# Designing a minibinder against a deazaflavin-dependent oxidoreductase

The site on this target mixes aromatic and methionine side chains with charged groups and exposed loop backbone. A binder has to cover the greasy parts without leaving the polar ones buried and unpaired. The target is a nitroreductase family deazaflavin-dependent oxidoreductase from Actinomycetes, and the binder is a helical protein of 85 residues. All structures and binding effects described here are predicted, not measured.

Target sequence: MTEFNDRVIAEFRARRGHVGAWGTNLVLIHHRGVRTGTARVNPAMSLRDGDGWLVVGSAKGAPRDPAWTVNLRAHPDTEIEVAIDGDIATVPVRAVELAGQEREAAFARFVEMAPAFASYQAKAPRPLPVIRFVRRGPES

Starting binder: SEEYEKLKEEVKAAIEEFMQSPANEETLEKFAEKVEDIAERLGNEKESKLVRSVLKGIYLYMIESDEDDIDGKFLKEILLAILKQ

The two are predicted to dock like this:
């Protein structure tokens, strides 16, 4: 992980989820390596979606999905850190990859928020995956 | 408005200056600071939306640069596309 991402994570945690030009449109994704199980945390631009959160596995339009997306497919029950009700919380979630019209509608919302997503999609030889994090109850 | 056009010209000049620099984390952070300074000096109105879109583009690119791979040419293309809107 880069020094920039370390600073973003630290600022997220210190400022109750507020980071620069993103405001609160950021989550910290906890994920584990497919083979190694190594725990990692990545910041990602996000949108709130009802009781859940959306993220896009864009990897700057690279031909392959980012590692955290691949890891979430392998280990979909995880946690995210989010800004909620004026503070941050670590929320147990299940990662669900969107498909079809649902994916298309969600991706369009990201393009409205940050036009760079359109440039990433134009570069990528693949549809950029959109993942919804759905809350898990502690005793579900 | 004349202030919005001045803002666009100053941001474009900052992009062009960045395009002459090596593309790395240090130069990207300096570039982001320059764009923020322009926004502070010229105002905080609807025209700040352009500046925020440029900043979001820079920072999104940076958080997705996981290991080593800053493609300065592609980033500059993204930023110029934002300005042409």
């Amino acid at each position: 992980m880069t020094e920039f991402n370390d600073r973003v994570i630290a600022e997220f945690r210190a400022r109750r989820g507020h980071v620069g030009a993103w405001g609160t449109n950021l989550v910290l994704i906890h994920h584990r390596g497919v083979r190694t199980g190594t725990a990692r945390v990545n910041p990602a631009m996000s949108l709130r979606d009802g009781d859940g959160w959306l993220v896009v596995g864009s990897a700057k339009g690279a031909p392959r999905d980012p590692a955290w997306t691949v890891n979430l497919r392998a280990h979909p029950d995880t946690e995210i850190e989010v800004a909620i009700d004026g503070d941050i919380a670590t929320v147990p979630v299940r990662a669900v990859e969107l498909a079809g019209q649902e994916r298309e509608a969600a991706f369009a919302r990201f393009v409205e928020m940050a036009p760079a997503f359109a440039s990433y999609q134009a570069k990528a030889p693949r549809p950029l995956p959109v993942i919804r994090f759905v809350r898990r109850g502690p005793e579900s | 408005s004349e202030e919005y056009e001045k803002l666009k010209e100053e941001v474009k000049a900052a992009i062009e200056e960045f395009m002459q620099s090596p593309a790395n984390e240090e130069t990207l952070e300096k570039f982001a600071e320059k764009v923020e300074d322009i926004a502070e000096r010229l105002g905080n109105e609807k025209e700040s939306k352009l500046v925020r879109s440029v900043l979001k583009g820079i920072y999104l690119y940076m958080i997705e640069s996981d290991e080593d791979d800053i493609d300065g040419k592609f980033l500059k293309e993204i930023l110029l596309a934002i300005l042409k809107q």

Each step makes one or more swaps in the reference, meaning the best binder so far, and is compared with it.

## Step 1: G57I and E64S

In binder helix 3, G57 grazes target A116, while E64 hydrogen-bonds to target S58 and the backbone of A59 and K60. Predicted affinity decreases sharply. No reliable pose emerges, so crowding by isoleucine and the loss of glutamate's reach are both only possible causes.

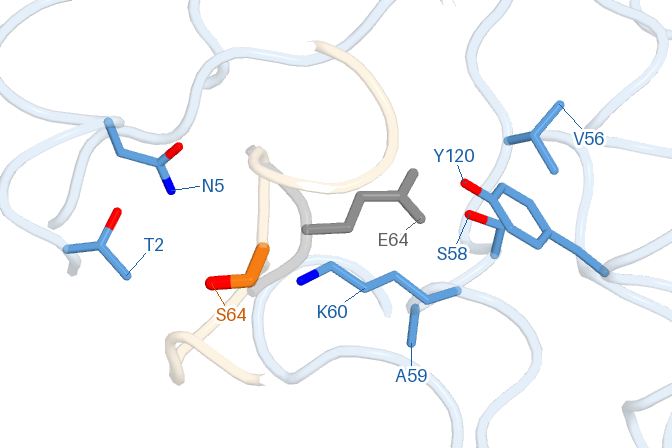
E64S near target S58, A59 and K60, with the old side chain gray, the new one orange and target residues blue. In every panel, a dashed line is a polar contact in that particular model; the text follows the consensus of the predictions, so the two can differ.

## Step 2: D71A and F74V

The binder's loop residue D71 brushes target K123, and F74 in helix 4 rests against target Y120 and K123. This variant is expected to be a weaker binder. Its placement is uncertain, but valine may be too short to cover what the ring covered.

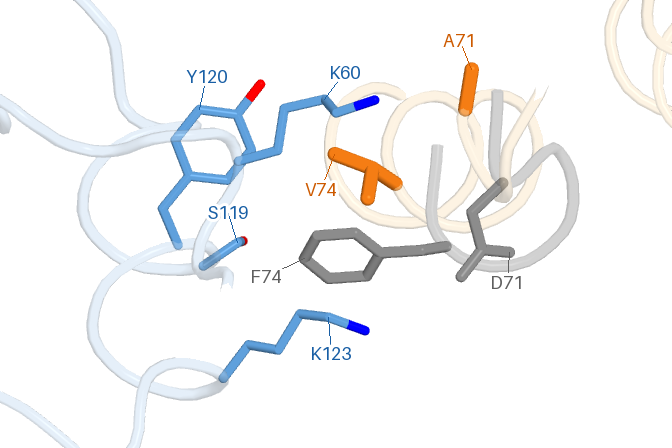
F74V and D71A laid onto the earlier pose, near target S119, Y120 and K123.

## Step 3: D69I and Q85I

Binder D69, in a loop, makes a backbone hydrogen bond to target K60, and the terminal Q85 lightly touches target P115. The result is a large decrease in predicted affinity, with no dependable pose. These modest contacts do not explain so large a loss.

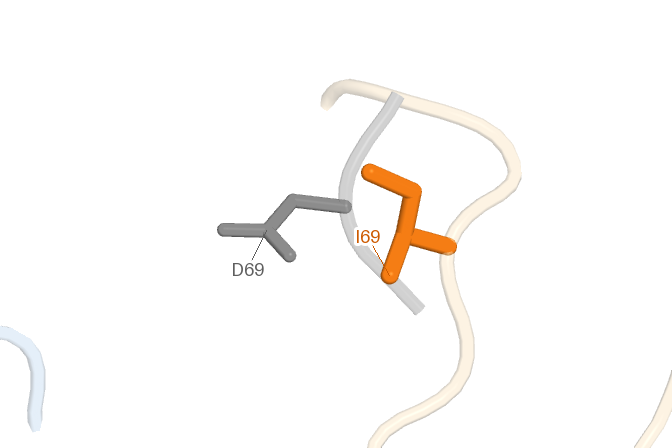
D69I, with no target residue close enough to be drawn.

## Step 4: I63V

Binder I63, in helix 3, sits against target F4, W22 and P43, and its backbone hydrogen-bonds to target N5. Predicted affinity is about unchanged, and the swap is not kept. Valine preserves all these contacts, while binder K56 picks up target W22 and binder Y59 reaches target G20. The missing methyl group appears dispensable.

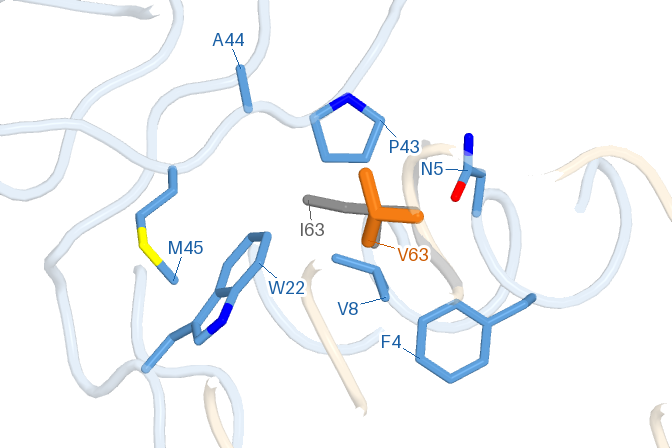
I63V among target F4, N5, W22 and P43.

## Step 5: Y59I and E64M

Binder Y59, also in helix 3, lies against target F4 and W22, and E64 bonds to the target's S58–K60 loop. A much weaker binder is expected, and the model cannot place it with confidence. Either the lost aromatic face or the lost carboxylate could be responsible.

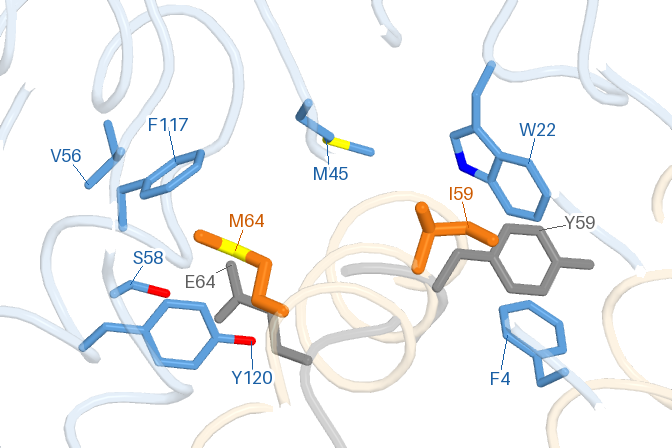
E64M and Y59I near target F4, W22, S58 and Y120.

## Step 6: E64K and D71S

These swaps replace binder E64, the partner of the target's S58–K60 loop, and D71, at the edge of target K123. Predicted affinity again decreases steeply. Without a trustworthy pose the cause is a guess, but lysine cannot accept glutamate's hydrogen bonds and would bring positive charge near target K60.

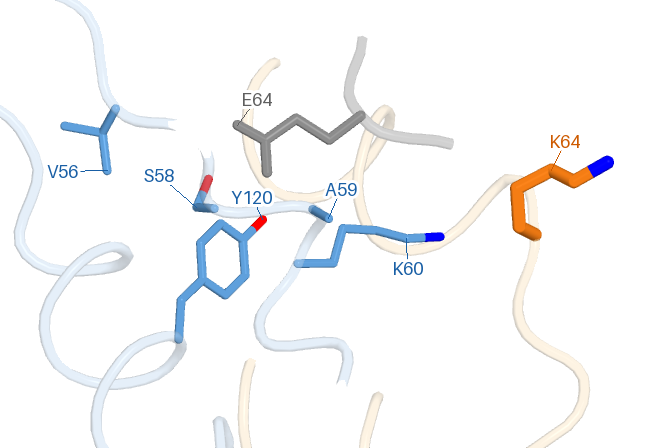
E64K laid onto the earlier pose, beside target S58, A59 and K60.

## Step 7: L60Y and I63S

Binder L60, in helix 3, nestles against target M45, F117 and Y120, while I63 covers target F4, W22 and P43. The pair is expected to make a weaker binder.

Tyrosine keeps leucine's partners and hydrogen-bonds to target S58 and the V56 backbone, but binder E64 loses its bonds to target S58 and K60. Serine retains target W22 and N5 while giving up F4 and P43. The new polar contacts probably fail to repay these losses.

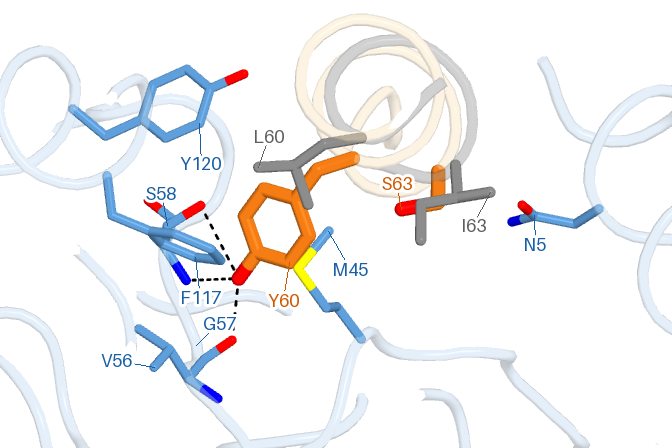
L60Y and I63S near target N5, M45, V56, S58 and F117.

## Step 8: L60F and E64L

Binder L60 occupies the target's M45, F117 and Y120 patch, next to the loop that binder E64 engages. With both replaced, predicted affinity decreases greatly and the pose is unresolved. The ring may fit poorly, or leucine may leave the loop's polar groups unpaired. Every E64 replacement so far has fared badly, though none was made alone.

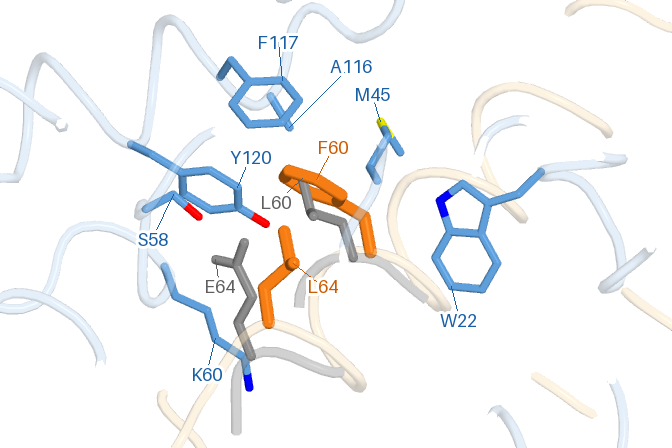
L60F and E64L near target M45, S58, K60, F117 and Y120.

## Step 9: L55V and M62S

In binder helix 3, L55 contacts target A21 and M62 contacts target F4. The variant is expected to be a far weaker binder. No convincing pose is found. Both swaps remove hydrophobic bulk and favor helix less, so packing or the helix itself may suffer.

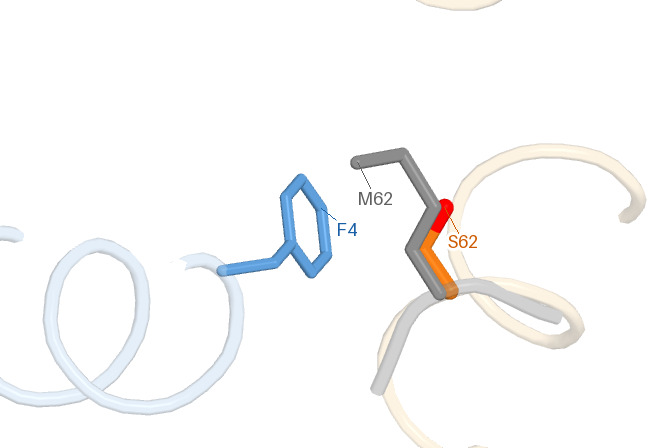
M62S beside target F4.

## Step 10: E29W and I78Y

Binder E29, in helix 2, forms a salt bridge with target R7, and I78 in helix 4 lies along target A116, S119 and Y120. Predicted affinity decreases. The binding geometry is uncertain, leaving a lost charge pair and crowding by the larger rings as candidate explanations.

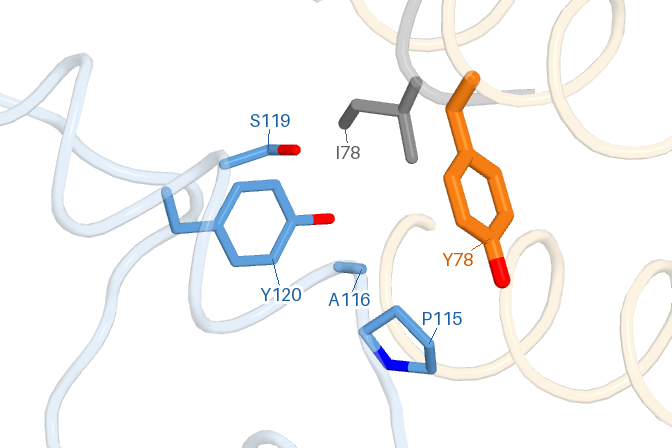
I78Y near target P115, A116, S119 and Y120.

## Step 11: K56L

Binder K56, in helix 3, touches only target A21. The variant is expected to be a stronger binder and becomes the reference.

Leucine reaches target A21, W22, M113 and A114, a nonpolar group that probably suits it better than a charged lysine. Elsewhere, binder R52 bonds to the backbone of target A21 and W22, binder E25 pairs with target R7, and binder Y59 loses target F4.

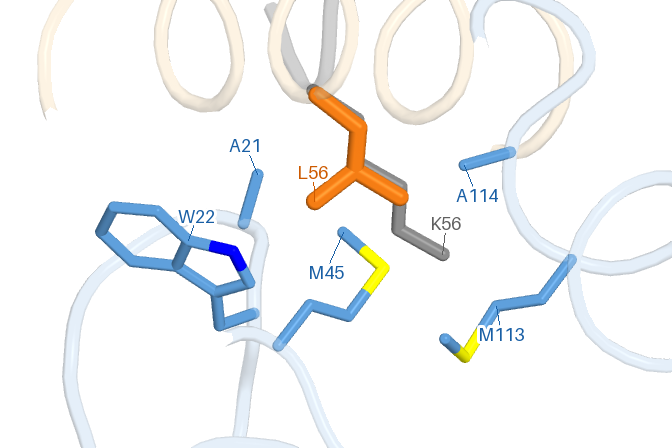
K56L among target A21, W22, M113 and A114.

## Step 12: I63M and I70Y

Binder I63 still contacts target F4, W22 and P43, whereas I70, in a loop, has no steady partner on the target. Predicted affinity increases, and both swaps are carried forward.

Methionine extends the packing to target A44 and restores the backbone bond to target N5, which the preceding reference lacked. Binder E64 loses its packing on target A59. Y70 makes no lasting target contact, so methionine's flexible reach is the more visible explanation, although the swaps are not separated.

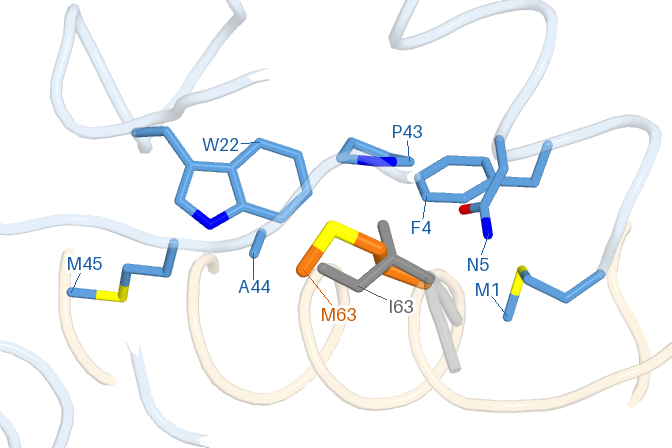
I63M among target F4, N5, W22, P43 and A44.

## Step 13: E25Y and Q85E

Binder E25, in helix 2, pairs with target R7 but also lies near the like-charged target E3. Binder Q85 now rests on target P115. Predicted affinity stays about level, so the reference stands.

Tyrosine lies against target F4, R7 and V8, and binder L28 gains target F4. However, binder E29 loses its salt bridge and E85 has no steady target contact. Gains and losses may cancel.

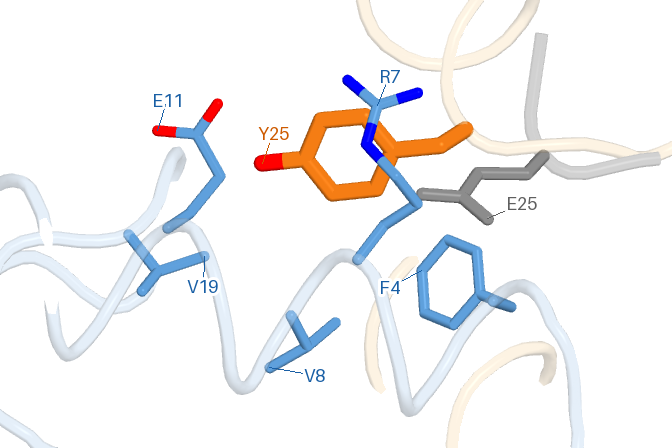
E25Y near target F4, R7 and V8, with the old binder laid onto the new pose.

## Step 14: L56V and S65G

Binder L56 spans target A21, W22, M113 and A114, and S65, just past helix 3, hydrogen-bonds to target K60. This time a much weaker binder is expected.

Valine reaches only target A21, glycine hardly meets target K60, and binder K49 loses a salt bridge to target E112. New contacts from binder Y59 and Y61 apparently do not compensate. Position 56 seems to need length as well as hydrophobicity, though the glycine may share the blame.

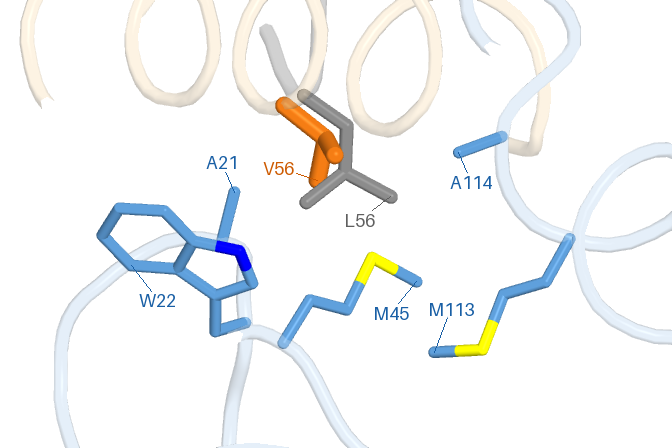
L56V near target A21, W22, M113 and A114.

## Step 15: S53Y and G57A

In binder helix 3, S53 touches target P115 and G57 grazes target A116. Together the swaps increase predicted affinity, giving a new reference.

Tyrosine covers target M113 and P115 and hydrogen-bonds to the E112 backbone, while binder L56 lets go of M113 and binder R52 loses bonds to target A21 and N25. Alanine still only skims target A116, but may steady the helix without the bulk of the isoleucine in step 1. Either swap could contribute.

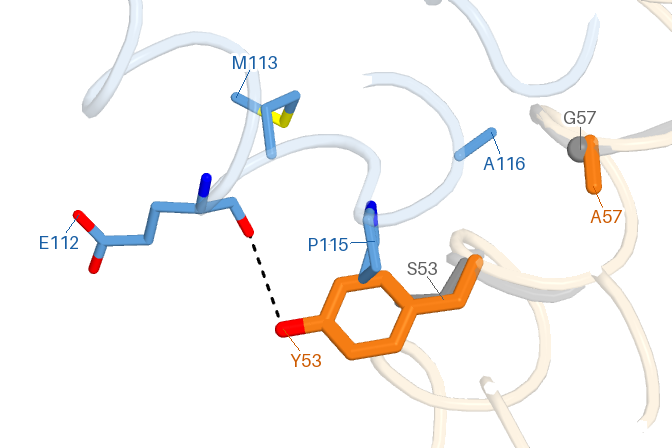
S53Y and G57A near target E112, M113, P115 and A116.

## Step 16: E29D

Binder E29 forms a salt bridge with target R7. Shortening it leaves predicted affinity essentially the same, and the swap is not adopted. Aspartate keeps the bridge, suggesting that flexible arginine accommodates either length.

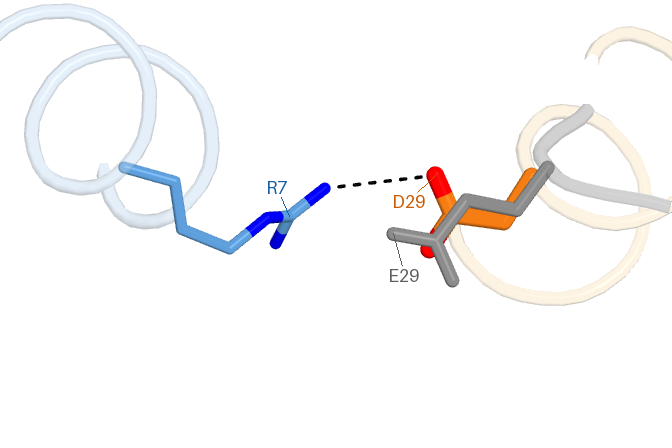
E29D beside target R7.

## Step 17: R52T and F74L

Binder R52, in helix 3, lies against target M113 and bonds to its backbone, while F74 covers target S119, Y120 and K123. The variant is expected to bind about as well as the reference, which is retained.

Threonine merely brushes target A21, and binder Q85 loses target P115. Leucine keeps target Y120 and K123 and trades S119 for K60. It may supply reach that valine lacked in step 2, though the accompanying swaps differ.

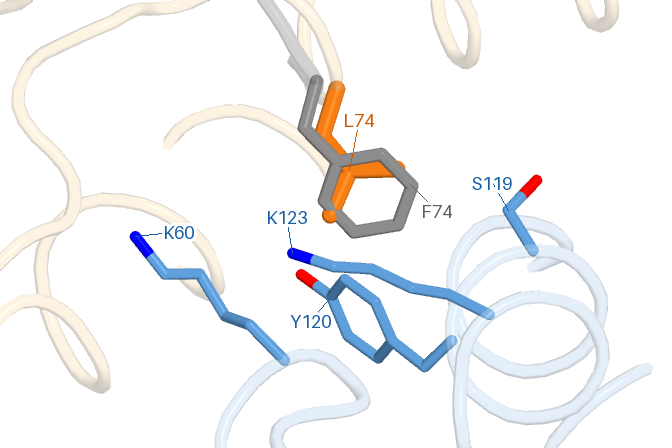
F74L among target K60, S119, Y120 and K123.

## Step 18: E25Y and Y61N

Binder E25 sits near the like charge of target E3, and Y61 in helix 3 leans on target K60. There is no clear change in predicted affinity, and neither swap is kept. Y25 hydrogen-bonds to target R7, and N61 makes a backbone bond to target K60. Relief of repulsion may offset lost packing, or both may matter little.

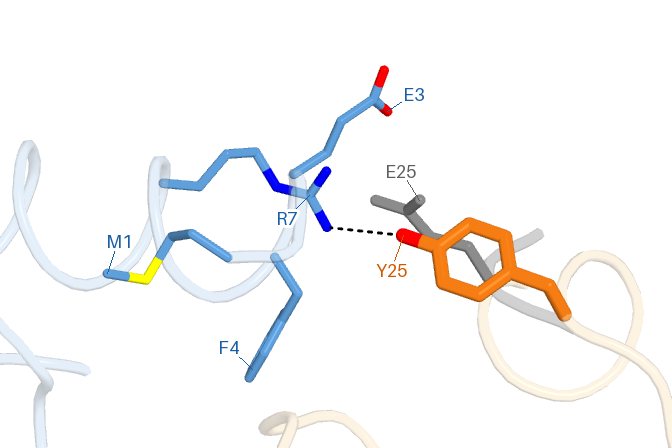
E25Y near target E3, F4 and R7.

## The best design

The reference from step 15 is the best overall, carrying S53Y, K56L, G57A, I63M and I70Y. It is expected to be a far stronger binder than the starting design, and its interface is modelled with confidence.

Final binder: SEEYEKLKEEVKAAIEEFMQSPANEETLEKFAEKVEDIAERLGNEKESKLVRYVLLAIYLYMMESDEDDYDGKFLKEILLAILKQ

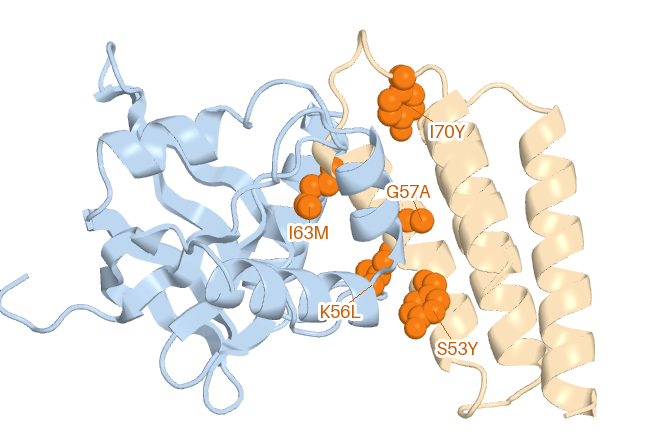
The final complex, with the target pale blue, the binder pale orange and side chains that differ from the start as orange spheres.

## What this target wants

The predictions favor a largely hydrophobic face on binder helix 3. The clearest evidence is for leucine at position 56, against target A21, W22 and A114. Methionine at 63 beside target F4, W22, P43 and A44, tyrosine at 53 over target M113 and P115, and alanine at 57 are also favored, each as part of a pair. The role of binder Y70 remains unexplained.

Binder L55, Y59, L60 and M62 complete that face, while helix 4 covers target Y120 with I78 and either phenylalanine or leucine at 74. Near target K60, the predictions favor keeping binder E64, S65 and D69, although E64 shows only packing in the final model. Binder positions 25, 52 and 61 look more permissive, and either acid serves at 29.

Designs are predicted to fare worse when they put small polar residues on the hydrophobic face, valine at 55, 56 or 74, or bulkier side chains at 57, 60 or 78, or when they replace the acids at 64 and 69. All these warnings come from paired swaps, many without a reliable pose, so none convicts a single residue.